The target was YlxR domain-containing protein.

Target sequence: MKKRKIPMRKDLLTDTMQPKKELVRIVIDKEKNVSVDPTGKKAGRGAYVSLDPTKIKVAKEKHILDRSLGAKVPDGFYDELYSYVDHQKARKELFGDK

Starting antibody Fv, numbered sequentially along each chain: VH: QVQLQESGPGLVKPSETLSLTCTVSGGSISDGDYSWGWIRQPPGKGLEWIGSILATGSTLYNPSLKSRVTISVDTSKNQFSLKMNSMTAADTAVYYCARVRLADLDSDDPNDTDYLDYWGQGTLVTVSS VL: QSALTQPPSVSGAPGQRVAISCTGSSANNDVLGGVHWYQQLPRTAPKLLIYGSNKRPSGVPDRFSGSQSGTSASLVITGLQPEDEADYFCQSYESFDMPIVFGTGTKVTVL

A model of the two together, with the target as the first chain:
């Protein structure tokens, strides 16, 4: 068993620390543009969510990303995030993490 | 240096609304690394967080006070404000505004949570007939 | 709501070591998130003393230190000085809806 430290991030949907590789990074840049960051390499302030589409809908209603990113996040982005997370969850269930 | 200064009346009659304003200088209220908080301290007692606001207007309130608290922000004046309805003698306290440094969510440190890095000097609010 | 428990008072002579505990509830499923400490000198506003359980802001003397283990955190003052006579409050995270919860406060008396 490897003893390397696994990078951990707070999952905003569960309020718990989770392995970074299990999470989706959302980033806000200096110009206040919010986007999904699949590689984790986009510059800016990040926040992390698990692959749970149902909880993304709750996050939209409660504006959880707005508080966490310190900026207004458009409703359209929450809808885009829902679609992305739903698709990534389905792909992971069908093919595994490849 | 960021500085915060409370202003407002020091005396409020029972059942009336408290209204306080905090003026931020030496920094921008719109900095997305921070939110802006109100805290109170009854005489001889501890500290109680009332609520916080982002420059975008998004608020978060202590659940025990939520029904009678409104926090607002005016970014053009670099100010944020507290309104608290239905004041009673139990609400007599020193009221502080403060800057809340938001947790760095790119950190894997579970100890990176919100804290209050700059405080105003406080204003005593007395509720008396 | 939930308060973090601190001793009401501690005392020490100049030059001595005092420790202040801050104890959370395990009912939250958390080992205290970050524990932050504030010093409140008489008739003044609180001032940030320790953040992230063990980090000192610029200008805070190294005789102040913080640590955390389990559901408990500690503030230690070594080389106690008369100007350290103050109230000390811990603060931690409870939940997304309650990110700022203060301890009950500890009065430090210098004998």
């Amino acid at each position: 068993m490897k003893k390397r430290k696994i990078p951990m991030r707070k999952d905003l949907l569960t309020d718990t620390m989770q392995p970074k590789k299990e999470l989706v990074r959302i980033v806000i840049d200096k110009e206040k543009n919010v986007s999904v960051d699949p590689t984790g390499k986009k510059a800016g302030r990040g926040a992390y969510v698990s692959l749970d589409p149902t909880k993304i809908k709750v996050a939209k209603e409660k504006h959880i990303l707005d508080r966490s990113l310190g900026a207004k996040v458009p409703d359209g982005f929450y809808d885009e995030l829902y679609s992305y997370v739903d698709h990534q969850k389905a792909r992971k269930e069908l093919f595994g993490d490849k | 240096q960021v500085q915060l200064q409370e202003s407002g009346p020091g005396l409020v009659k029972p059942s009336e609304t408290l209204s306080l304003t905090c003026t931020v200088s030496g920094g921008s209220i719109s900095d997305g690394d921070y939110s802006w908080g109100w805290i109170r301290q009854p005489p001889g007692k501890g500290l109680e967080w009332i609520g916080s606001i982002l420059a975008t207007g998004s608020t978060l309130y202590n659940p025990s006070l939520k029904s009678r608290v409104t926090i607002s922000v005016d970014t053009s004046k670099n100010q944020f404000s507290l309104k608290m309805n239905s004041m009673t003698a139990a609400d007599t306290a020193v009221y502080y505004c403060a800057r809340v440094r938001l947790a760095d969510l790119d950190s894997d440190d579970p100890n990176d949570t919100d804290y209050l890095d700059y405080w105003g000097q406080g204003t005593l609010v007395t509720v008396s007939s | 709501q939930s308060a973090l428990t601190q001793p009401p008072s501690v005392s020490g002579a100049p030059g001595q070591r005092v420790a202040i505990s801050c104890t959370g509830s395990s009912a939250n499923n958390d080992v205290l998130g970050g524990v932050h400490w504030y010093q409140q000198l008489p008739r003044t506003a609180p001032k940030l003393l320790i953040y992230g359980s063990n980090k000192r802001p610029s200008g805070v003397p190294d005789r102040f230190s913080g640590s955390q283990s389990g559901t408990s955190a500690s503030l230690v003052i070594t080389g106690l000085q008369p100007e350290d006579e103050a109230d000390y409050f811990c603060q931690s995270y409870e939940s997304f809806d309650m990110p700022i919860v203060f301890g009950t406060g500890t009065k430090v008396t210098v004998l």

All structures and changes in binding were predicted by computation, and none was confirmed by measurement.

## Mutant 1: heavy L105I

Heavy L105, in CDR-H3, rested against target L12, A47 and S68. With isoleucine there, binding was likely to be poorer. The complex could not be modelled reliably, but branching nearer the backbone may have fitted this site less well.

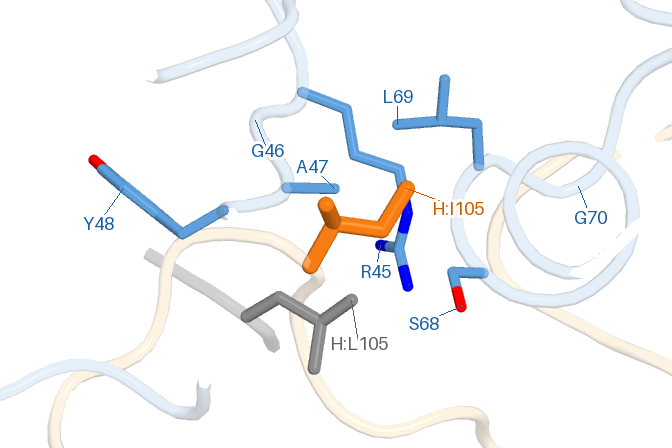
Heavy L105I laid onto the parent pose near target A47, Y48 and S68, with the old side chain gray, the new one orange and target residues blue. The close-ups each come from a single predicted structure, whose polar contacts are dashed; the description keeps to bonds found in a majority of the models.

## Mutant 2: heavy S58A

Heavy S58, in CDR-H2, only grazed target R67. Against the parent sequence, alanine likely lost on binding. No dependable pose emerged, and so faint an original contact did not explain the loss.

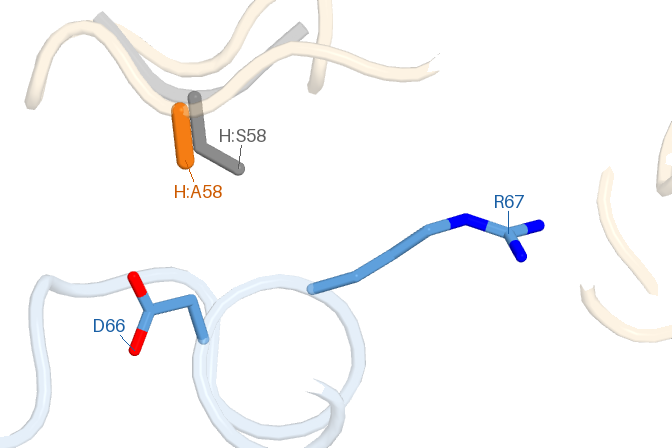
Heavy S58A with target D66 and R67.

## Mutant 3: heavy A103R, light N54S, light Y93R

The backbone of heavy A103 hydrogen-bonded to target R45, and light Y93 lay against target D15 and hydrogen-bonded to it. Light N54 had no lasting contact. One would have expected this mutant to bind more weakly than the parent sequence. Its placement was uncertain. Extra arginines may have suited this basic target poorly, though no replacement could be singled out.

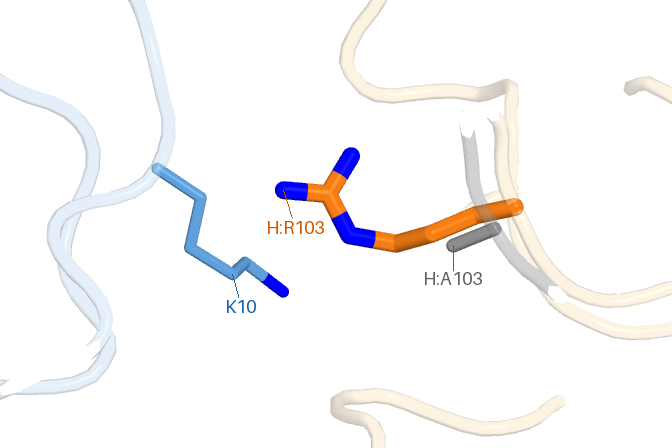
Heavy A103R with target K10.

## Mutant 4: heavy S107A

Heavy S107, in CDR-H3, brushed target M8 and R9. Alanine was predicted to hurt binding. No trustworthy pose was found, and the marginal contacts of the serine offered no explanation.

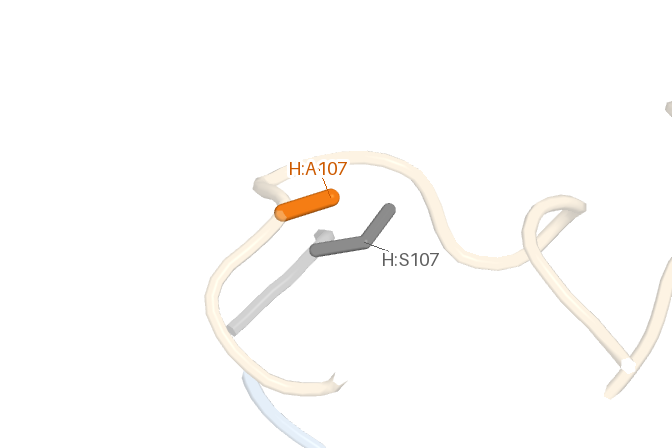
Heavy S107A, with no target residue close enough to draw.

## Mutant 5: heavy D33F

Heavy D33, in CDR-H1, formed a salt bridge with target R45. With phenylalanine there, binding was likely to be better, and this became the parent sequence. The ring only skimmed target R45, but the backbone of heavy G32 gained a hydrogen bond to that arginine. The new bond may have outweighed an exposed salt bridge, which competes with water.

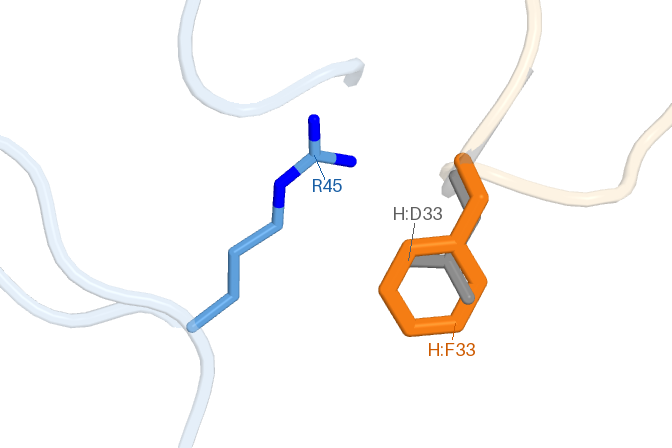
Heavy D33F with target R45.

## Mutant 6: heavy G32W, heavy L54F, light F96Y

Heavy G32 held its backbone bond to target R45, heavy L54 touched target G70, and light F96 lay against target L12 and D15. Against the parent sequence, the mutant likely tied on binding and was not kept.

Heavy W32 met target K30 instead, and heavy F54 stayed on target G70. Light Y96 made a backbone hydrogen bond to target D15 and leaned on target I64 and R67. Heavy T56 traded contact with target K72 for a bond to the target G70 backbone, while heavy L105 left target L12 and S68. Gains and losses appeared to cancel.

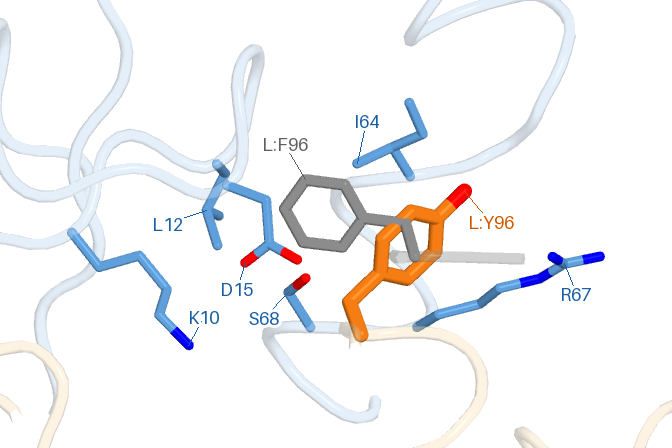
Light F96Y with target L12, D15, I64 and R67.

## Mutant 7: heavy G32Y, light Y93Q, light F96L

These positions had held target R45 (heavy G32), D15 (light Y93), and L12 and D15 (light F96). One would have expected the mutant to bind about as tightly as the parent sequence, which was retained.

Heavy Y32 settled against target K32 and R45, and the light L96 backbone hydrogen-bonded to target R67. Light Q93 made no lasting contact, and light D97 lost a salt bridge to target K62. The new contacts may have offset those lost.

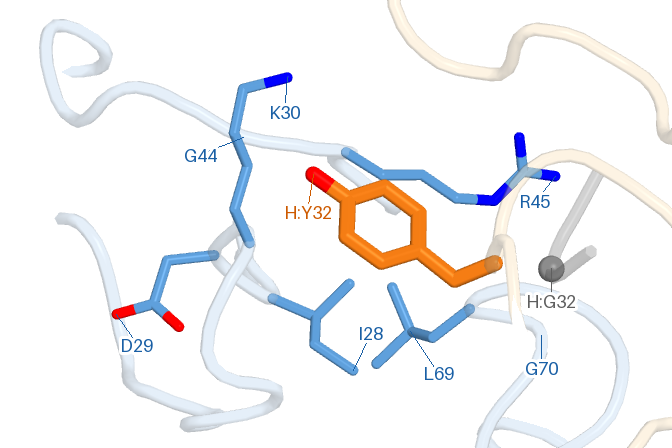
Heavy G32Y with target K30, G44 and R45.

## Mutant 8: heavy L102E

Heavy L102, in CDR-H3, lay at the edge of contact with target R45 and R67. Glutamate was predicted to hurt binding severely, despite those nearby positive charges. The pose was unresolved. The leucine may have supported the loop in a way a charged side chain could not.

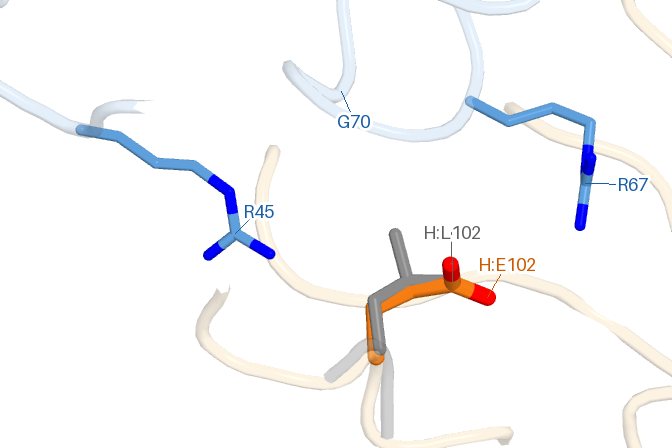
Heavy L102E with target R45, R67 and G70.

## Mutant 9: heavy G32H, heavy F33T, light E94Q

Heavy G32 bonded to target R45 through its backbone, heavy F33 skimmed the same residue, and light E94 grazed target D15. With all three replaced, binding was likely to be much poorer. No reliable pose was obtained. Disturbing both CDR-H1 residues beside target R45 was a plausible cause, but was not isolated.

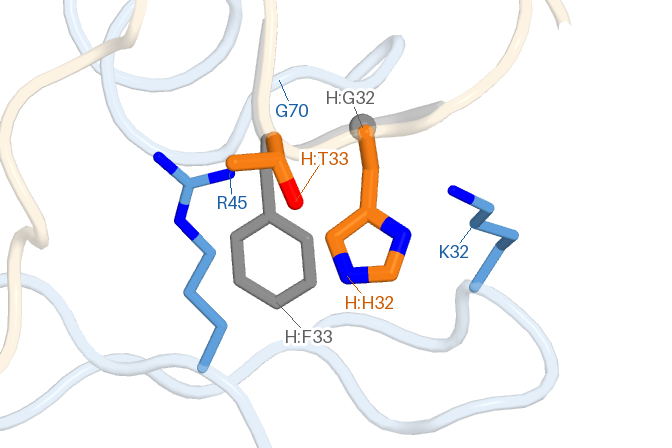
Heavy G32H and F33T laid onto the parent pose, with target K32, R45 and G70.

## Mutant 10: heavy S58Y

Heavy S58 only just reached target D66 and R67. Against the parent sequence, tyrosine likely won on binding by a wide margin and was carried forward. It lay against target H63 and R67 and hydrogen-bonded to the target K62 backbone, although light D97 lost its salt bridge to that lysine. The ring probably filled space that serine and alanine left empty.

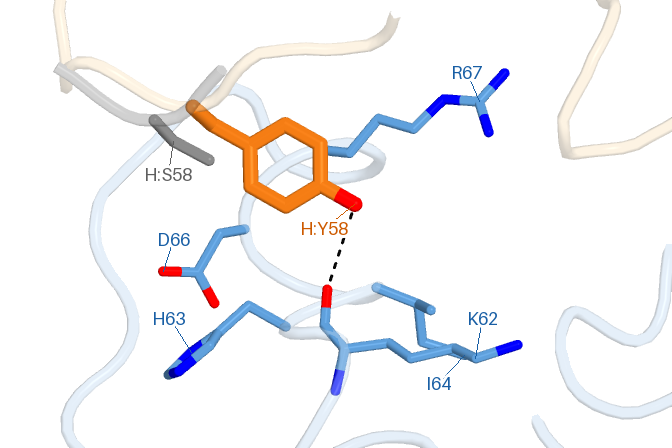
Heavy S58Y with target K62, H63, D66 and R67.

## Mutant 11: heavy Y58R

Heavy Y58 spanned target K62, H63 and R67. One would have expected the arginine mutant to bind far more weakly than the parent sequence. Heavy R58 touched and hydrogen-bonded to target H63, and light D97 regained target K62, but the position lost its hold on target R67. A neutral ring probably suited these basic neighbours better than another positive charge.

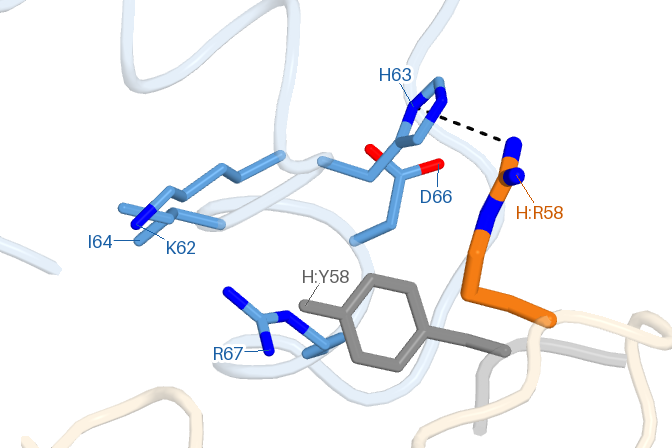
Heavy Y58R with target K62, H63 and R67.

## Mutant 12: light F96G

Light F96, in CDR-L3, rested on target I64 and R67, with backbone hydrogen bonds to target D15 and R67. Glycine was predicted to hurt binding greatly. Only the backbone bond to target R67 survived. Since tyrosine and leucine had been tolerated in combined mutants, hydrophobic bulk seemed to matter more than phenylalanine itself.

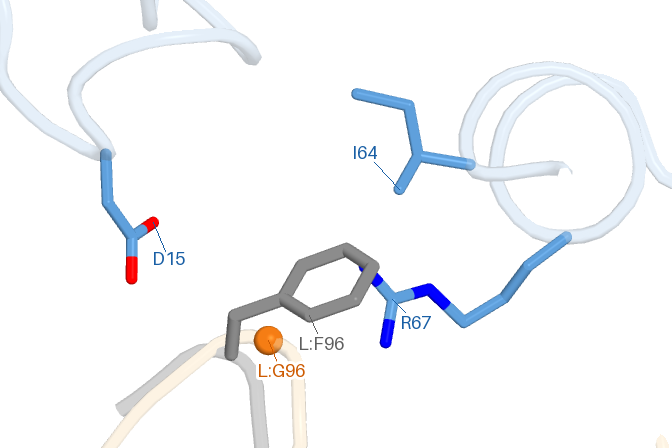
Light F96G with target D15, I64 and R67.

## Mutant 13: heavy G32D, heavy S107D, light Y93N

Heavy G32 bonded to target R45, heavy S107 brushed target M8 and R9, and light Y93 held target D15. With these replacements, binding was likely to be much poorer. The mutant could not be placed with confidence, so the cause stayed open. Adding acids near basic target residues was evidently not enough.

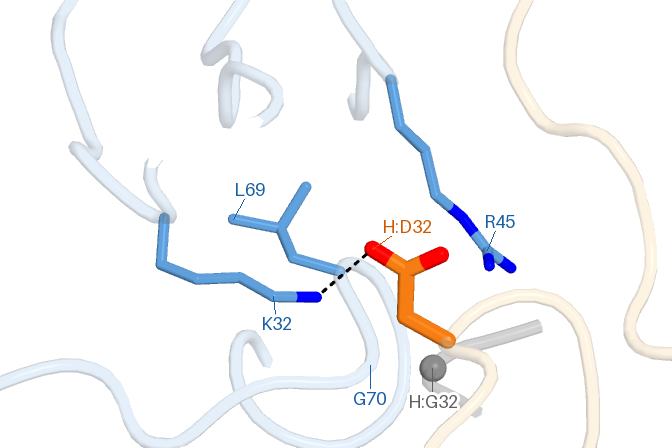
Heavy G32D with target K32, R45 and G70.

## Mutant 14: heavy T59K, heavy L105Y, heavy N111D

Heavy L105 sat against target L12, A47 and S68, while heavy T59 and N111 had no lasting contact. Against the parent sequence, the mutant likely won on binding, and all three replacements were kept.

Heavy Y105 preserved the leucine's contacts and also reached target K10, whereas heavy K59 and D111 stayed clear of the target. Heavy Y58 exchanged its bond to target K62 for contact with target D66, and heavy L54 left target G70. The tyrosine was a plausible source of the gain, but this mutant alone could not establish that.

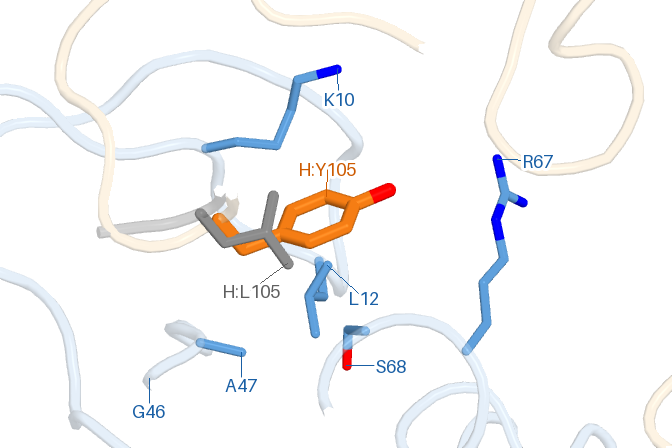
Heavy L105Y with target K10, L12, A47 and S68.

## Mutant 15: heavy Y105L

This replacement restored leucine against target K10, L12, A47 and S68, leaving heavy K59 and D111 in place. One would have expected the mutant to bind far more weakly than the parent sequence. Leucine touched the same residues, and heavy Y58 switched from target D66 back to K62, so the contacts explained little. The reversal nevertheless pointed to the tyrosine as important, perhaps because its broad ring covered the site more fully.

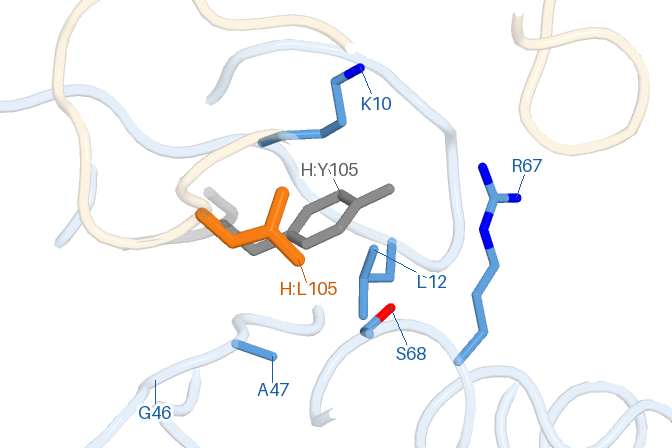
Heavy Y105L with target K10, L12, A47 and S68.

## Mutant 16: heavy G32Y, heavy Y105S, light P99E

Heavy G32 bonded to target R45, heavy Y105 covered target K10, L12, A47 and S68, and light P99 rested on target R67. Together, the replacements were predicted to hurt binding severely. No credible pose emerged. Losing the ring at heavy 105 fitted the earlier results, though the other replacements may have contributed.

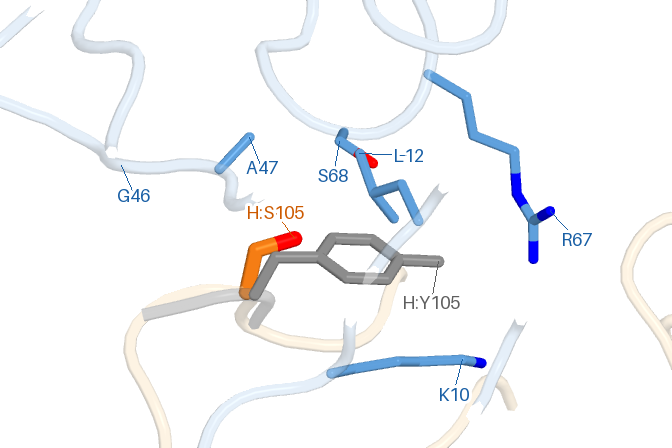
Heavy Y105S with target K10, L12, A47 and S68.

## Mutant 17: heavy D108S

Heavy D108, in CDR-H3, formed a salt bridge with target K5. With serine there, binding was likely to be comparable, and the parent sequence stood. Heavy S108 grazed target M8, R9 and M17. Heavy T56 gained a hydrogen bond to target D66, and heavy D106 a backbone-to-backbone bond with target G46. Either these compensated or the salt bridge had contributed little.

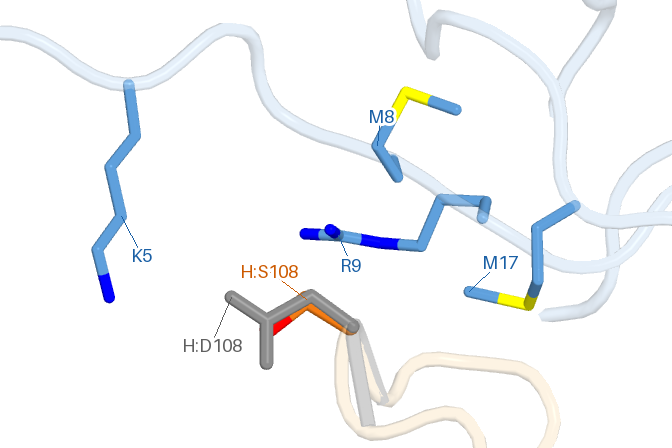
Heavy D108S with target K5, M8, R9 and M17.

## Mutant 18: heavy T56F

Heavy T56, in CDR-H2, touched target A71 and K72. Against the parent sequence, phenylalanine likely tied on binding and was not kept. The ring additionally reached target D66 and G70, and heavy Y58 moved from target D66 to the K62 backbone. However, heavy L54 and L60 both left target R67, so the added bulk seemed only to redistribute contact.

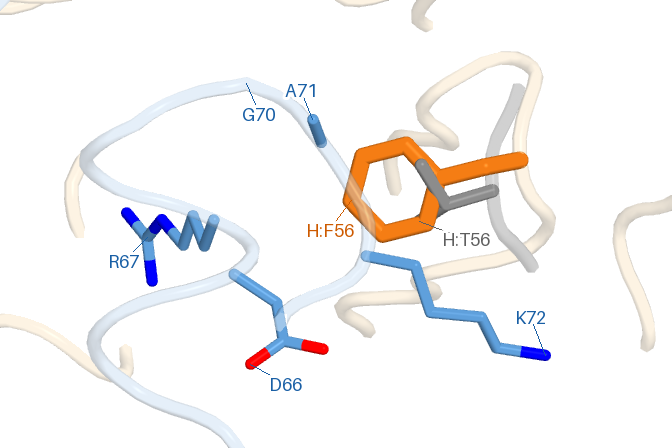
Heavy T56F with target D66, G70, A71 and K72.

## Final design and what the predictions favored

Mutant 14 was the best overall, carrying heavy D33F, S58Y, T59K, L105Y and N111D. It had a confidently modelled interface and was predicted to bind far better than the starting antibody.

Final sequence: VH: QVQLQESGPGLVKPSETLSLTCTVSGGSISDGFYSWGWIRQPPGKGLEWIGSILATGYKLYNPSLKSRVTISVDTSKNQFSLKMNSMTAADTAVYYCARVRLADYDSDDPDDTDYLDYWGQGTLVTVSS VL: QSALTQPPSVSGAPGQRVAISCTGSSANNDVLGGVHWYQQLPRTAPKLLIYGSNKRPSGVPDRFSGSQSGTSASLVITGLQPEDEADYFCQSYESFDMPIVFGTGTKVTVL

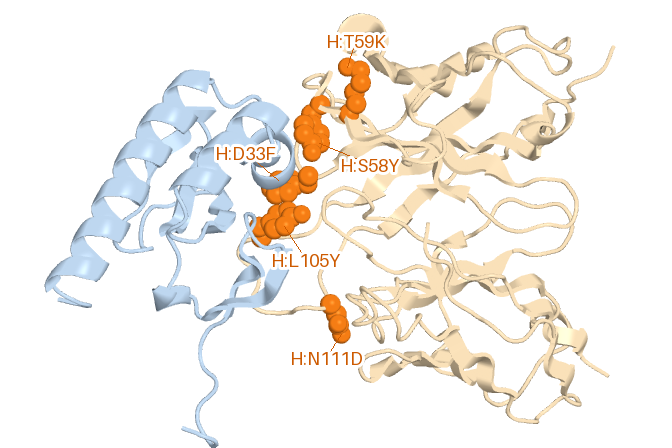
The final complex, with the target pale blue, the antibody pale orange and side chains that differ from the start as orange spheres.

The predictions favored broad, uncharged side chains against this basic target. The clearest cases were tyrosine at heavy 105, over target K10, L12, A47 and S68, and tyrosine at heavy 58, against target H63, D66 and R67. Light 96 called for hydrophobic bulk beside target I64 and R67. At target R45, phenylalanine was preferred to aspartate at heavy 33, alongside a backbone bond from heavy G32.

Polar contacts completed the modelled interface. Heavy D106 formed a salt bridge with target R25 and hydrogen bonds with target R9, G46 and Y48. Heavy D114 paired with target R67, and light D97 with target K62. These acids were never replaced, so their importance was untested. Light Y93 held target D15, although its replacement was tolerated in one combination. Heavy 56 and 108 each accepted a different side chain without a predicted gain.

The predictions argued against smaller side chains at heavy 58, heavy 105 and light 96, arginine at heavy 58, glutamate at heavy 102 and alanine at heavy 107. Opposite charge alone was a poor guide, and residues that scarcely touched the target were not necessarily free to change.